Side-chain swaps in a nanobody against a stress-response A/B barrel protein

The target was a stress-response A/B barrel domain-containing protein from Gammaproteobacteria. The site consisted of a helical stretch, a neighboring strand and nearby loops, and the binder was a nanobody (VHH). All structures and outcomes here came from prediction, and none was measured.

Target sequence: MYKHIILFKFKEFISKPDALKLLHQLGELKNRIPYIKKYSYGMNDGDNANNSGFEFAFVMEFSSKQDRDAYQVNHHHQTFIHETLNSAISEAIVFDMAVVEEER

Starting nanobody: QLQLVESGGGLVQPGGSLRLSCEASGSEFIIEEMAWYRQAPGKQRELVAWIDLGGDAYYADSVKGRFTISRDNAKNTVYLQMNSLRPEDTAIYYCAAEERTYNRVRYHWGKGTPVTVSS

Backbone model:
């Protein structure tokens, strides 16, 4: 189990509804890219003093690091990033992890 | 702070050529991808080409076979060789760079260089 987590700052002229629409569109890649097992996204709902301006995030889940790597170079992903997403974002923080499962 | 400065734009006749340059300066970190975008008056900004750190290049369909993107990593400079120019290539051309610091990515843009293709 492997999770790909990104926090975003969008450019100032991108409205919150438009940012959420872009993250929804990113999630539609699950229909084209079989490596994506789960996808969720949302706005930061924590105390604003602690978000450092990163108001949006997604979590994307893969079976393995190898599947996340295949997603990164996938042409549907690359096309969406370069033609649609990159012009709307100003900064991103990337956190990738192999999941450690805890037993009850 | 990273700064991107474009040059090489101007007025050219249809069928002519221009070479754009964009120098990235002020970065202490890796510049992963560099790209050219363009925006014609009244239109949305569109991707022209991008190039990764390893030198692999990718092009929008509208410019394939006519434009060539390249980069000089020692100079942190990206180039766009534009051949067989058409009036529809008229736009402001913007350099873009993806700067990576450890786990953080910043997306930078130049101020643009105008290109006019006209008789």
């Amino acid at each position: 189990m492997y999770k790909h987590i990104i926090l975003f700052k969008f450019k100032e002229f991108i409205s919150k509804p438009d940012a959420l629409k872009l993250l929804h569109q990113l999630g539609e890649l699950k229909n084209r890219i079989p490596y994506i097992k789960k996808y969720s996204y949302g706005m930061n709902d924590g105390d604003n003093a602690n978000n450092s301006g990163f108001e949006f995030a997604f979590v994307m889940e893969f079976s393995s690091k190898q599947d996340r790597d295949a997603y990164q170079v996938n042409h549907h992903h690359q096309t969406f990033i370069h033609e649609t997403l990159n012009s709307a974002i100003s900064e991103a923080i990337v956190f990738d992890m192999a999941v450690v499962e805890e037993e009850r | 702070q990273l700064q991107l400065v474009e040059s090489g734009g101007g007025l050219v006749q249809p069928g002519g050529s221009l070479r754009l340059s964009c120098e990235a300066s002020g970065s202490e970190f890796i510049i992963e991808e560099m790209a050219w975008y363009r925006q014609a008056p009244g239109k949305q900004r569109e991707l022209v080409a991008w190039i990764d750190l390893g030198g692999d290049a990718y092009y929008a369909d509208s410019v394939k076979g006519r434009f060539t993107i390249s980069r000089d990593n020692a100079k942190n400079t990206v180039y766009l060789q534009m051949n067989s120019l058409r009036p529809e290539d008229t736009a402001i051309y913007y350099c873009a760079a993806e700067e990576r610091t450890y786990n953080r990515v910043r997306y930078h843009w130049g101020k643009g260089t105008p290109v006019t293709v006209s008789s």

Numbering runs sequentially along each chain and follows no antibody scheme. At the start, nanobody residues E33, Y37, L47 and W50 gathered around the target's helical H82. CDR3 ran along the strand, with N103, V105 and Y107 making backbone hydrogen bonds to target V94, A92 and S90, respectively, while R104 and R106 formed salt bridges with target E91. Every swap was made in the nanobody, on the best design so far, called the template.

Round 1 tried V105S in CDR3, which ranked about level with the start, so the template stayed. Serine kept valine's backbone hydrogen bond to target A92, a bond that needs no particular side chain. New hydrogen bonds from nanobody N103 to target V94 and from nanobody Y107 to target K11 brought no clear benefit.

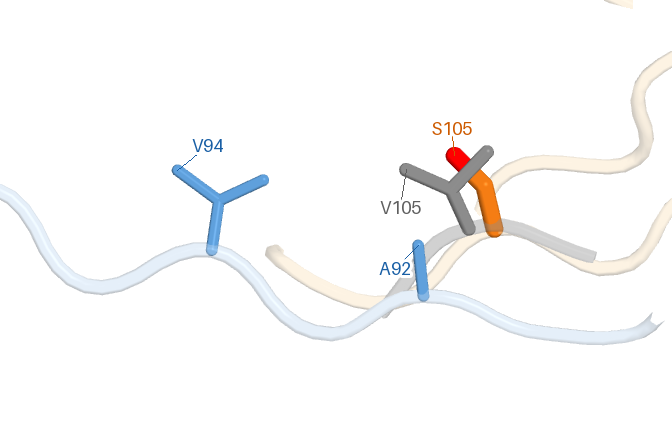
V105S beside target A92 and V94, with the old side chain gray, the new one orange and target residues blue. Throughout, dashed lines are the polar contacts of just the one model drawn; the text follows the consensus of the predictions, so the two can differ.

Round 2, E33D/V105I, was predicted to strengthen binding and became the template. In CDR1, the shorter aspartate still hydrogen-bonded to target H82. Isoleucine kept the backbone bond to target A92, and nanobody Y107 gained packing against target E91. A shorter acid may hold histidine with less loss of flexibility, and isoleucine suits strands, but neither swap was tested alone.

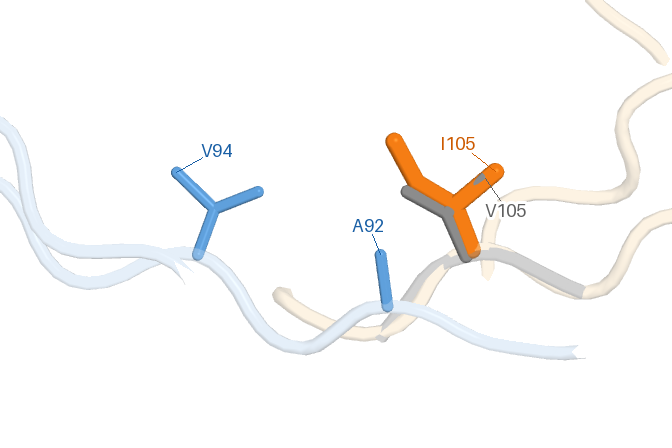
V105I with target A92 and V94.

In round 3, D33E/N103S ranked worse and was dropped. Glutamate still reached target H82. At 103, serine preserved the pairing of backbones with target V94 but lost the additional hydrogen bond made by the asparagine side chain. That loss, the return to the longer acid, or both could have been responsible.

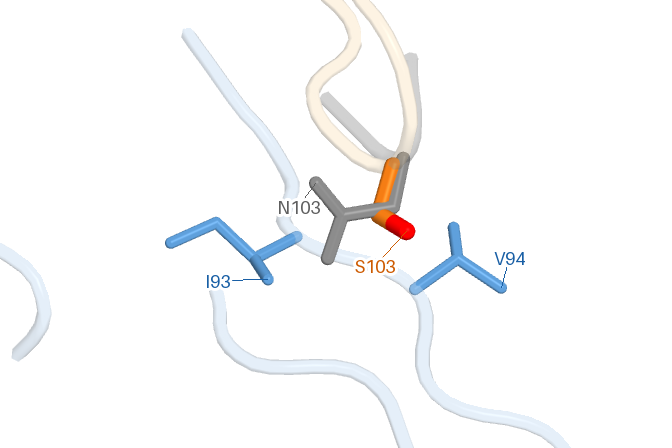
N103S next to target I93 and V94.

Round 4 made Y107T, which was computed to be strongly unfavorable. Tyrosine had lain against target N86, I89, S90 and E91, whereas threonine retained only the backbone bond to S90. Packing also disappeared between nanobody R104 and target E91, and between nanobody W109 and target S87. Threonine was probably too small to cover this junction of helix and strand.

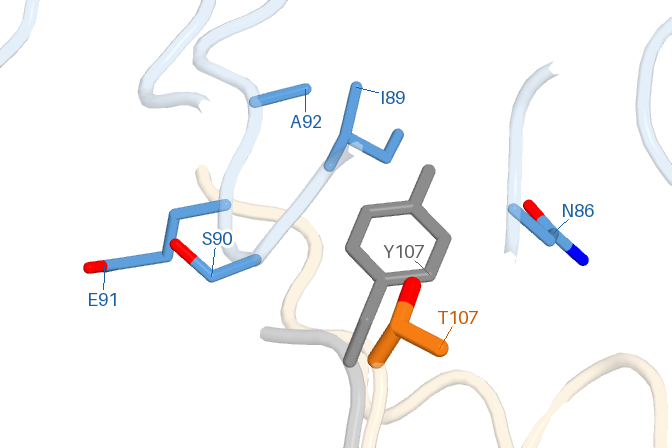
Y107T among target N86, I89, S90, E91 and A92.

W50Q/N103V, in round 5, was far inferior by the score. The complex could not be modelled reliably, so no new contacts could be read. In the template, W50 of CDR2 had rested against target Q78 and H82, and the N103 side chain had bonded to the backbone of target V94. Glutamine lacks the broad ring and valine lacks the amide, so either might have contributed.

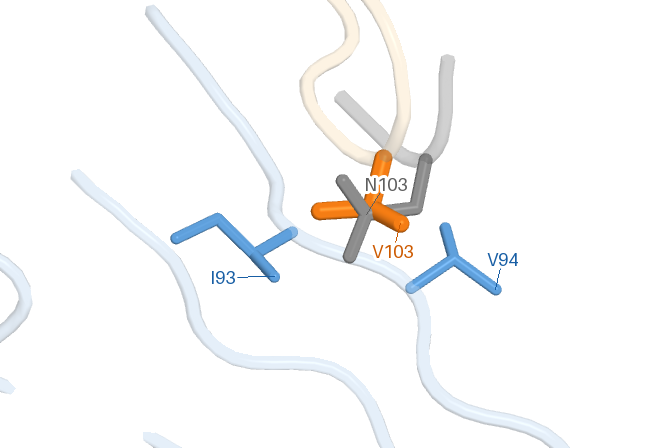
N103V alongside target I93 and V94.

Round 6 combined D33Y/Y107Q and ranked far worse. Y33 traded the hydrogen bond to target H82 for packing on it and a bond to Q78. Q107 still touched target N86 and I89 and kept its backbone bond, but no longer packed against S90 or E91. Elsewhere, nanobody E98 lost a hydrogen bond to target N86, and W109 came away from target S87. New packing of nanobody Y58 on target H75 and I105 on target V94 evidently did not compensate.

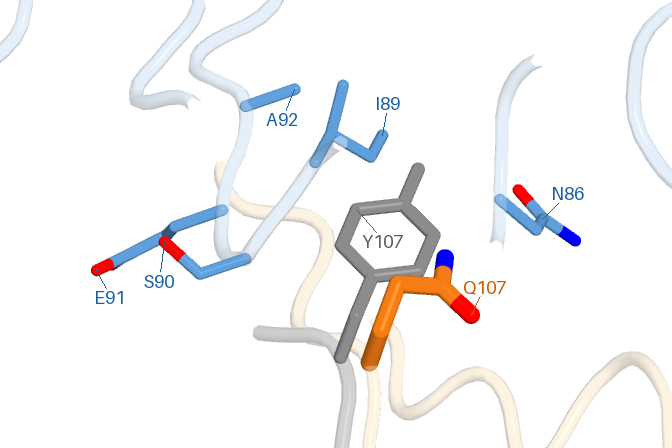
Y107Q with target N86, I89, S90, E91 and A92.

In round 7, W50L/Y107L was predicted to weaken binding greatly, and the nanobody's placement became uncertain. One aromatic ring had covered target Q78 and H82, and the other the patch around target N86 and I89. Leucine is also hydrophobic but offers less surface and a different shape. The cost could not be divided between the two positions.

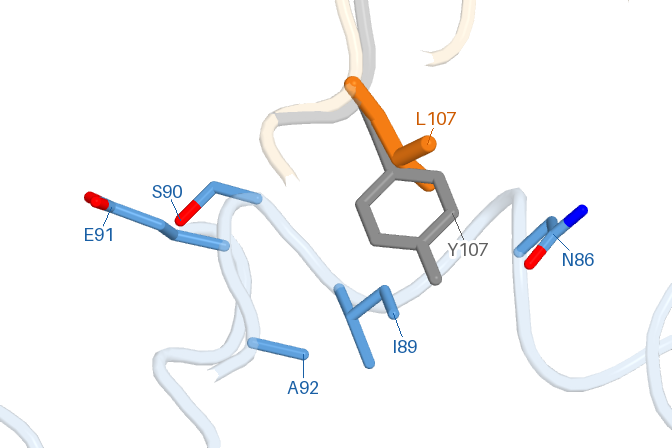
Y107L shown with target N86, I89, S90, E91 and A92.

Round 8, D33Y/R104Y, was computed to be highly unfavorable and gave no trustworthy complex. D33 had hydrogen-bonded to target H82, while R104 had formed a salt bridge with target E91 and leaned on I93. A neutral tyrosine cannot supply that salt bridge, though the added bulk at 33 may also have mattered.

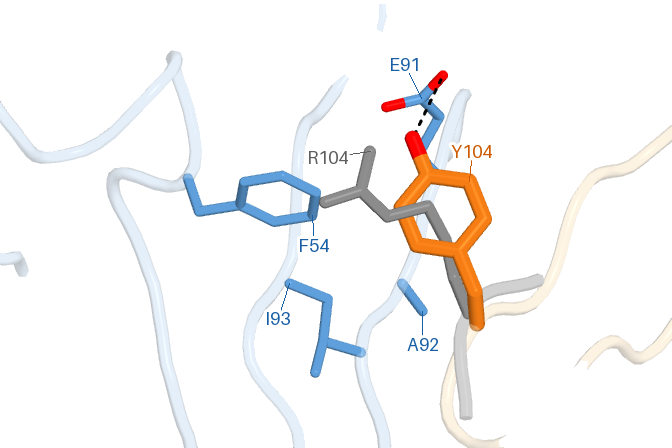
R104Y near target F54, E91, A92 and I93.

Round 9 tried Y107I, which ranked better and joined D33 and I105 in the template. Isoleucine gave up tyrosine's packing on target S90 and E91 but kept contact with N86 and I89, along with the backbone bond to S90. Since threonine is also beta-branched and had fared badly, branching alone was an unlikely explanation. A close nonpolar fit against N86 and I89 seemed to count for more than a wide footprint.

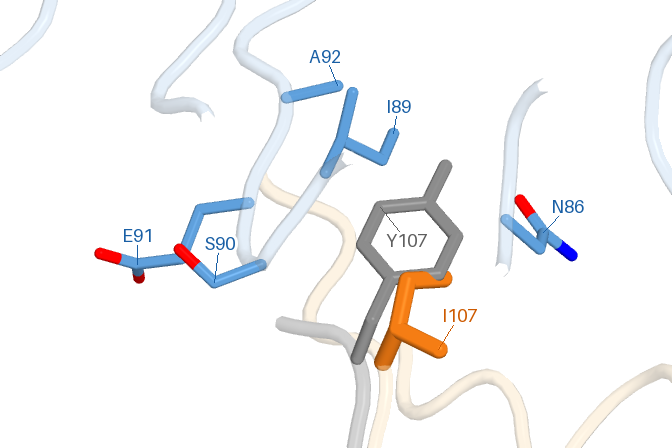
Y107I among target N86, I89, S90, E91 and A92.

Y58H, in round 10, left predicted binding essentially unchanged and was not kept. Neither tyrosine nor histidine at this CDR2 position made lasting contact with the target, consistent with the lack of effect.

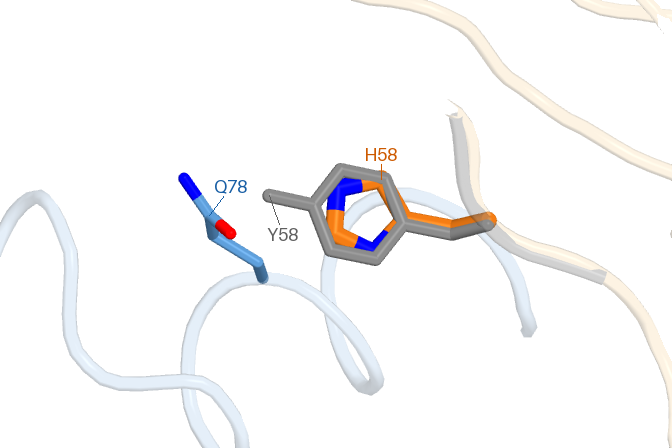
Y58H shown with target Q78.

Round 11 made R106K, which was about equal by the score, so the template kept arginine. Lysine still lay against target E91, although the salt bridge was gone. That particular bridge appeared dispensable, at least when a long, positively charged side chain remained.

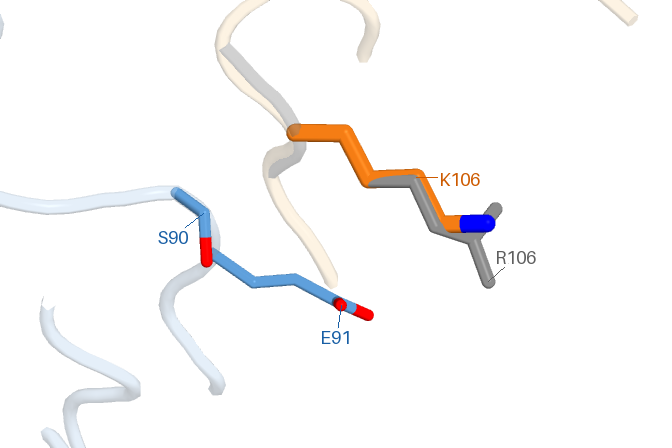
R106K beside target S90 and E91.

In round 12, D33L/E98R ranked far worse, with no dependable binding geometry. D33 had both touched and hydrogen-bonded to target H82, and E98 of CDR3 had bonded to target N86. Leucine's side chain cannot form hydrogen bonds, and arginine replaces an acceptor with a longer, oppositely charged donor. Both polar links to the helical stretch were therefore probably disturbed at once.

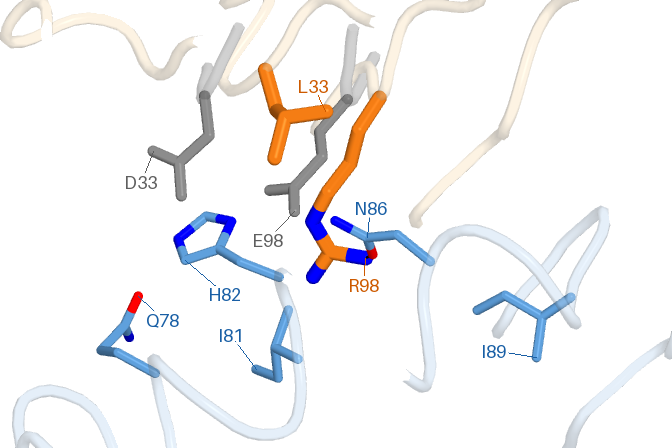
D33L/E98R with target Q78, I81, H82, N86 and I89.

Round 13, I105N/R106D, was predicted to weaken binding sharply. The nanobody adopted a different pose, in which N105 only grazed target R32 and P34 and D106 had no stable partner. These positions had previously engaged target A92 and E91. Aspartate may have been repelled by E91, and both new residues favor strands less than the old ones, but these explanations were not separated.

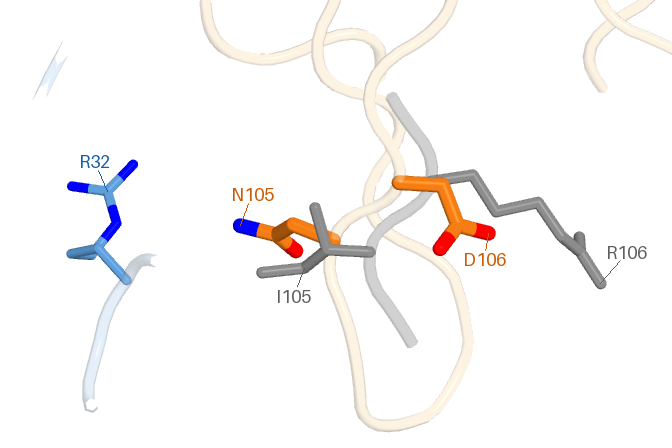
I105N/R106D near target R32, with the old binder laid onto the new pose.

Round 14 paired F29G/R106K, which was superior by the score, and both swaps entered the template. K106 again packed against target E91 without the salt bridge. Because R106K alone had been neutral on the same template, the gain pointed to F29G in CDR1, either alone or together with lysine. Neither F29 nor G29 consistently touched the target, so the contacts did not explain it.

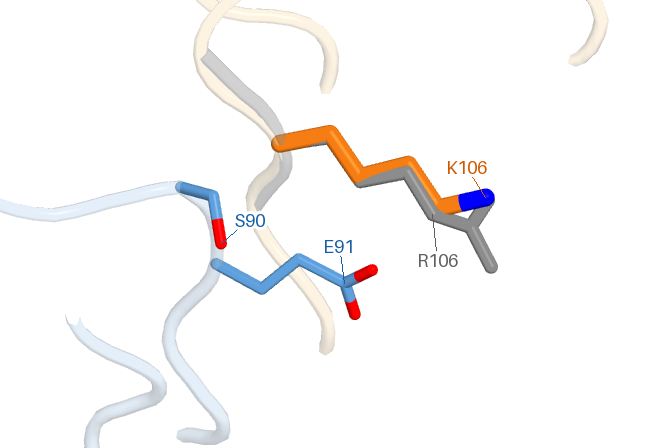
R106K with target S90 and E91.

In round 15, D33Y/I107L was computed to be unfavorable. Leucine retained isoleucine's contacts and added packing on target S90. Y33 stayed against target H82 but hydrogen-bonded to Q78 instead, and nanobody E98 lost its bond to target N86. The same loss had accompanied D33Y in round 6, which cast suspicion on tyrosine without clearing leucine.

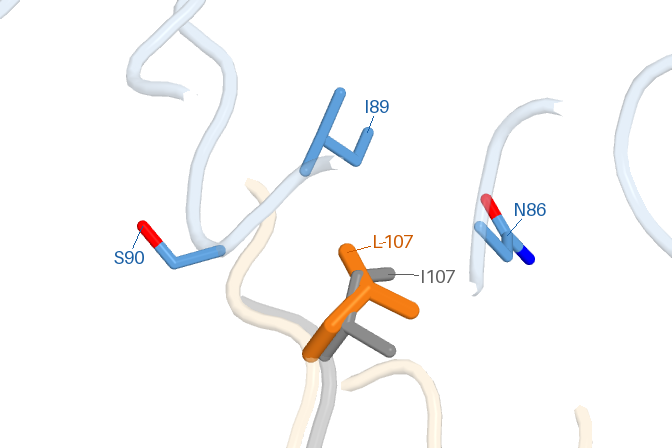
I107L next to target N86, I89 and S90.

Round 16 tried I107N, which ranked worse. Asparagine kept the backbone bond to target S90 and replaced isoleucine's packing with hydrogen bonds to target N86 and the backbone of I89. An amide must give up water to make such bonds, so they plausibly returned less than nonpolar packing had.

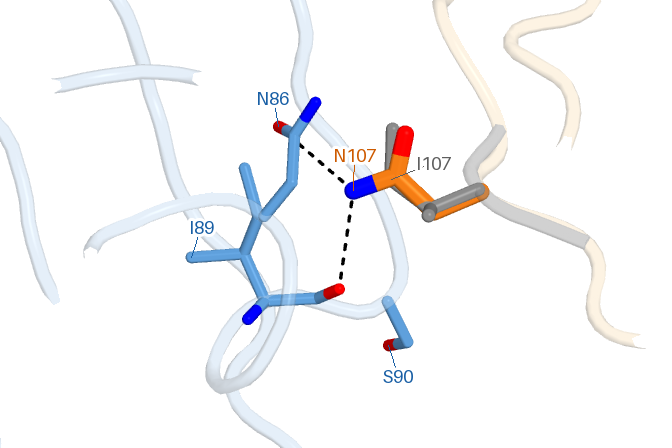
I107N beside target N86, I89 and S90.

W50Q/I105F, in round 17, was far inferior by the score, and no convincing arrangement of the two chains emerged. The pair removed the ring that had covered target Q78 and H82 and added bulk where CDR3 paired with target A92. Every variant lacking W50 had ended this way, suggesting that the tryptophan mattered, although each carried a second swap.

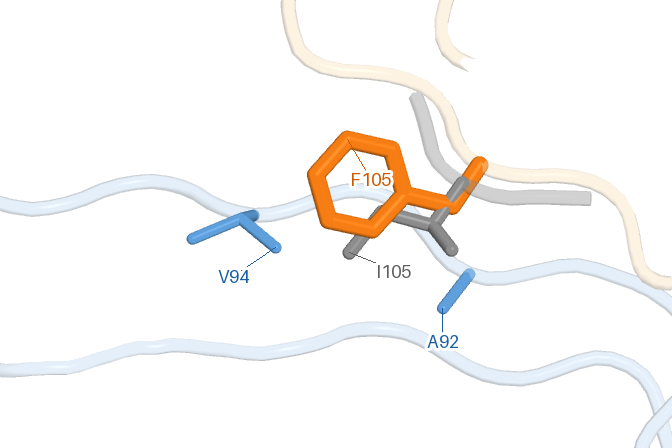
I105F near target A92 and V94.

Round 18, N103R/I105M, was predicted to weaken binding and was set aside. Backbone pairing with target V94 and A92 survived, but arginine lost asparagine's side-chain bond to V94, as serine had. Methionine is also more flexible than isoleucine and may have supported the strand less well, so the cause remained ambiguous.

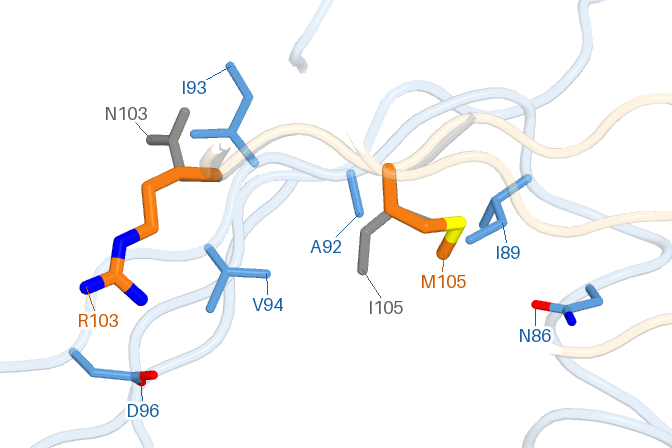
N103R/I105M with target N86, I89, A92, I93, V94 and D96.

The best design overall was the template from round 14. It carried F29G/E33D/V105I/R106K/Y107I, ranked far better than the start and had a confidently predicted interface.

Final nanobody: QLQLVESGGGLVQPGGSLRLSCEASGSEGIIEDMAWYRQAPGKQRELVAWIDLGGDAYYADSVKGRFTISRDNAKNTVYLQMNSLRPEDTAIYYCAAEERTYNRIKIHWGKGTPVTVSS

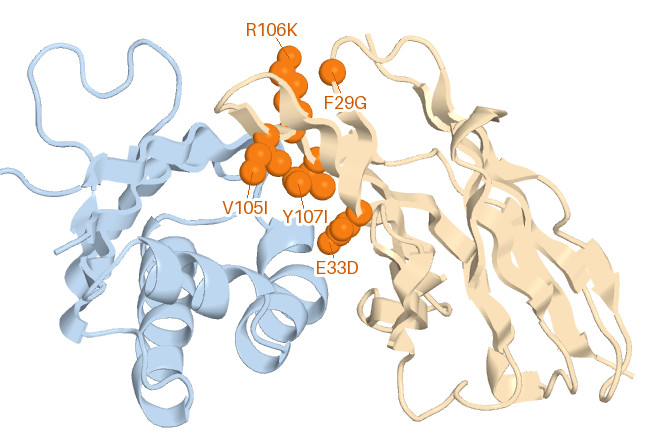
The whole final complex, with the target pale blue, the binder pale orange and side chains that differ from the start as orange spheres.

Taken together, the predictions favored a binder that surrounded target H82 while pairing with the neighboring strand. On the helical side, that meant a short acid at nanobody position 33 bonding to H82, a broad aromatic W50 over target Q78 and H82, and an acceptor such as E98 for target N86. Framework Y37 and L47 completed the contacts around H82 but were never varied. Neither was nanobody R45, which sat close to the like-charged target K11.

Along the strand, the predictions favored backbone pairing from nanobody positions 103, 105 and 107. The preferred side chains were asparagine at 103 for its extra bond to target V94, arginine at 104 against target E91 and I93, isoleucine at 105 (though serine had matched valine there), and lysine or arginine at 106. The clearest single-swap evidence was for isoleucine at 107, packed against target N86 and I89. Glycine at 29 was favored without any steady contact.

The predictions argued against small or polar side chains at 107, even one that added hydrogen bonds. With less certainty, because the swaps came in pairs, they also argued against removing W50 or N103, placing tyrosine or leucine at 33, reversing the charge at 98, losing the charge at 104, or setting an acid at 106 beside target E91.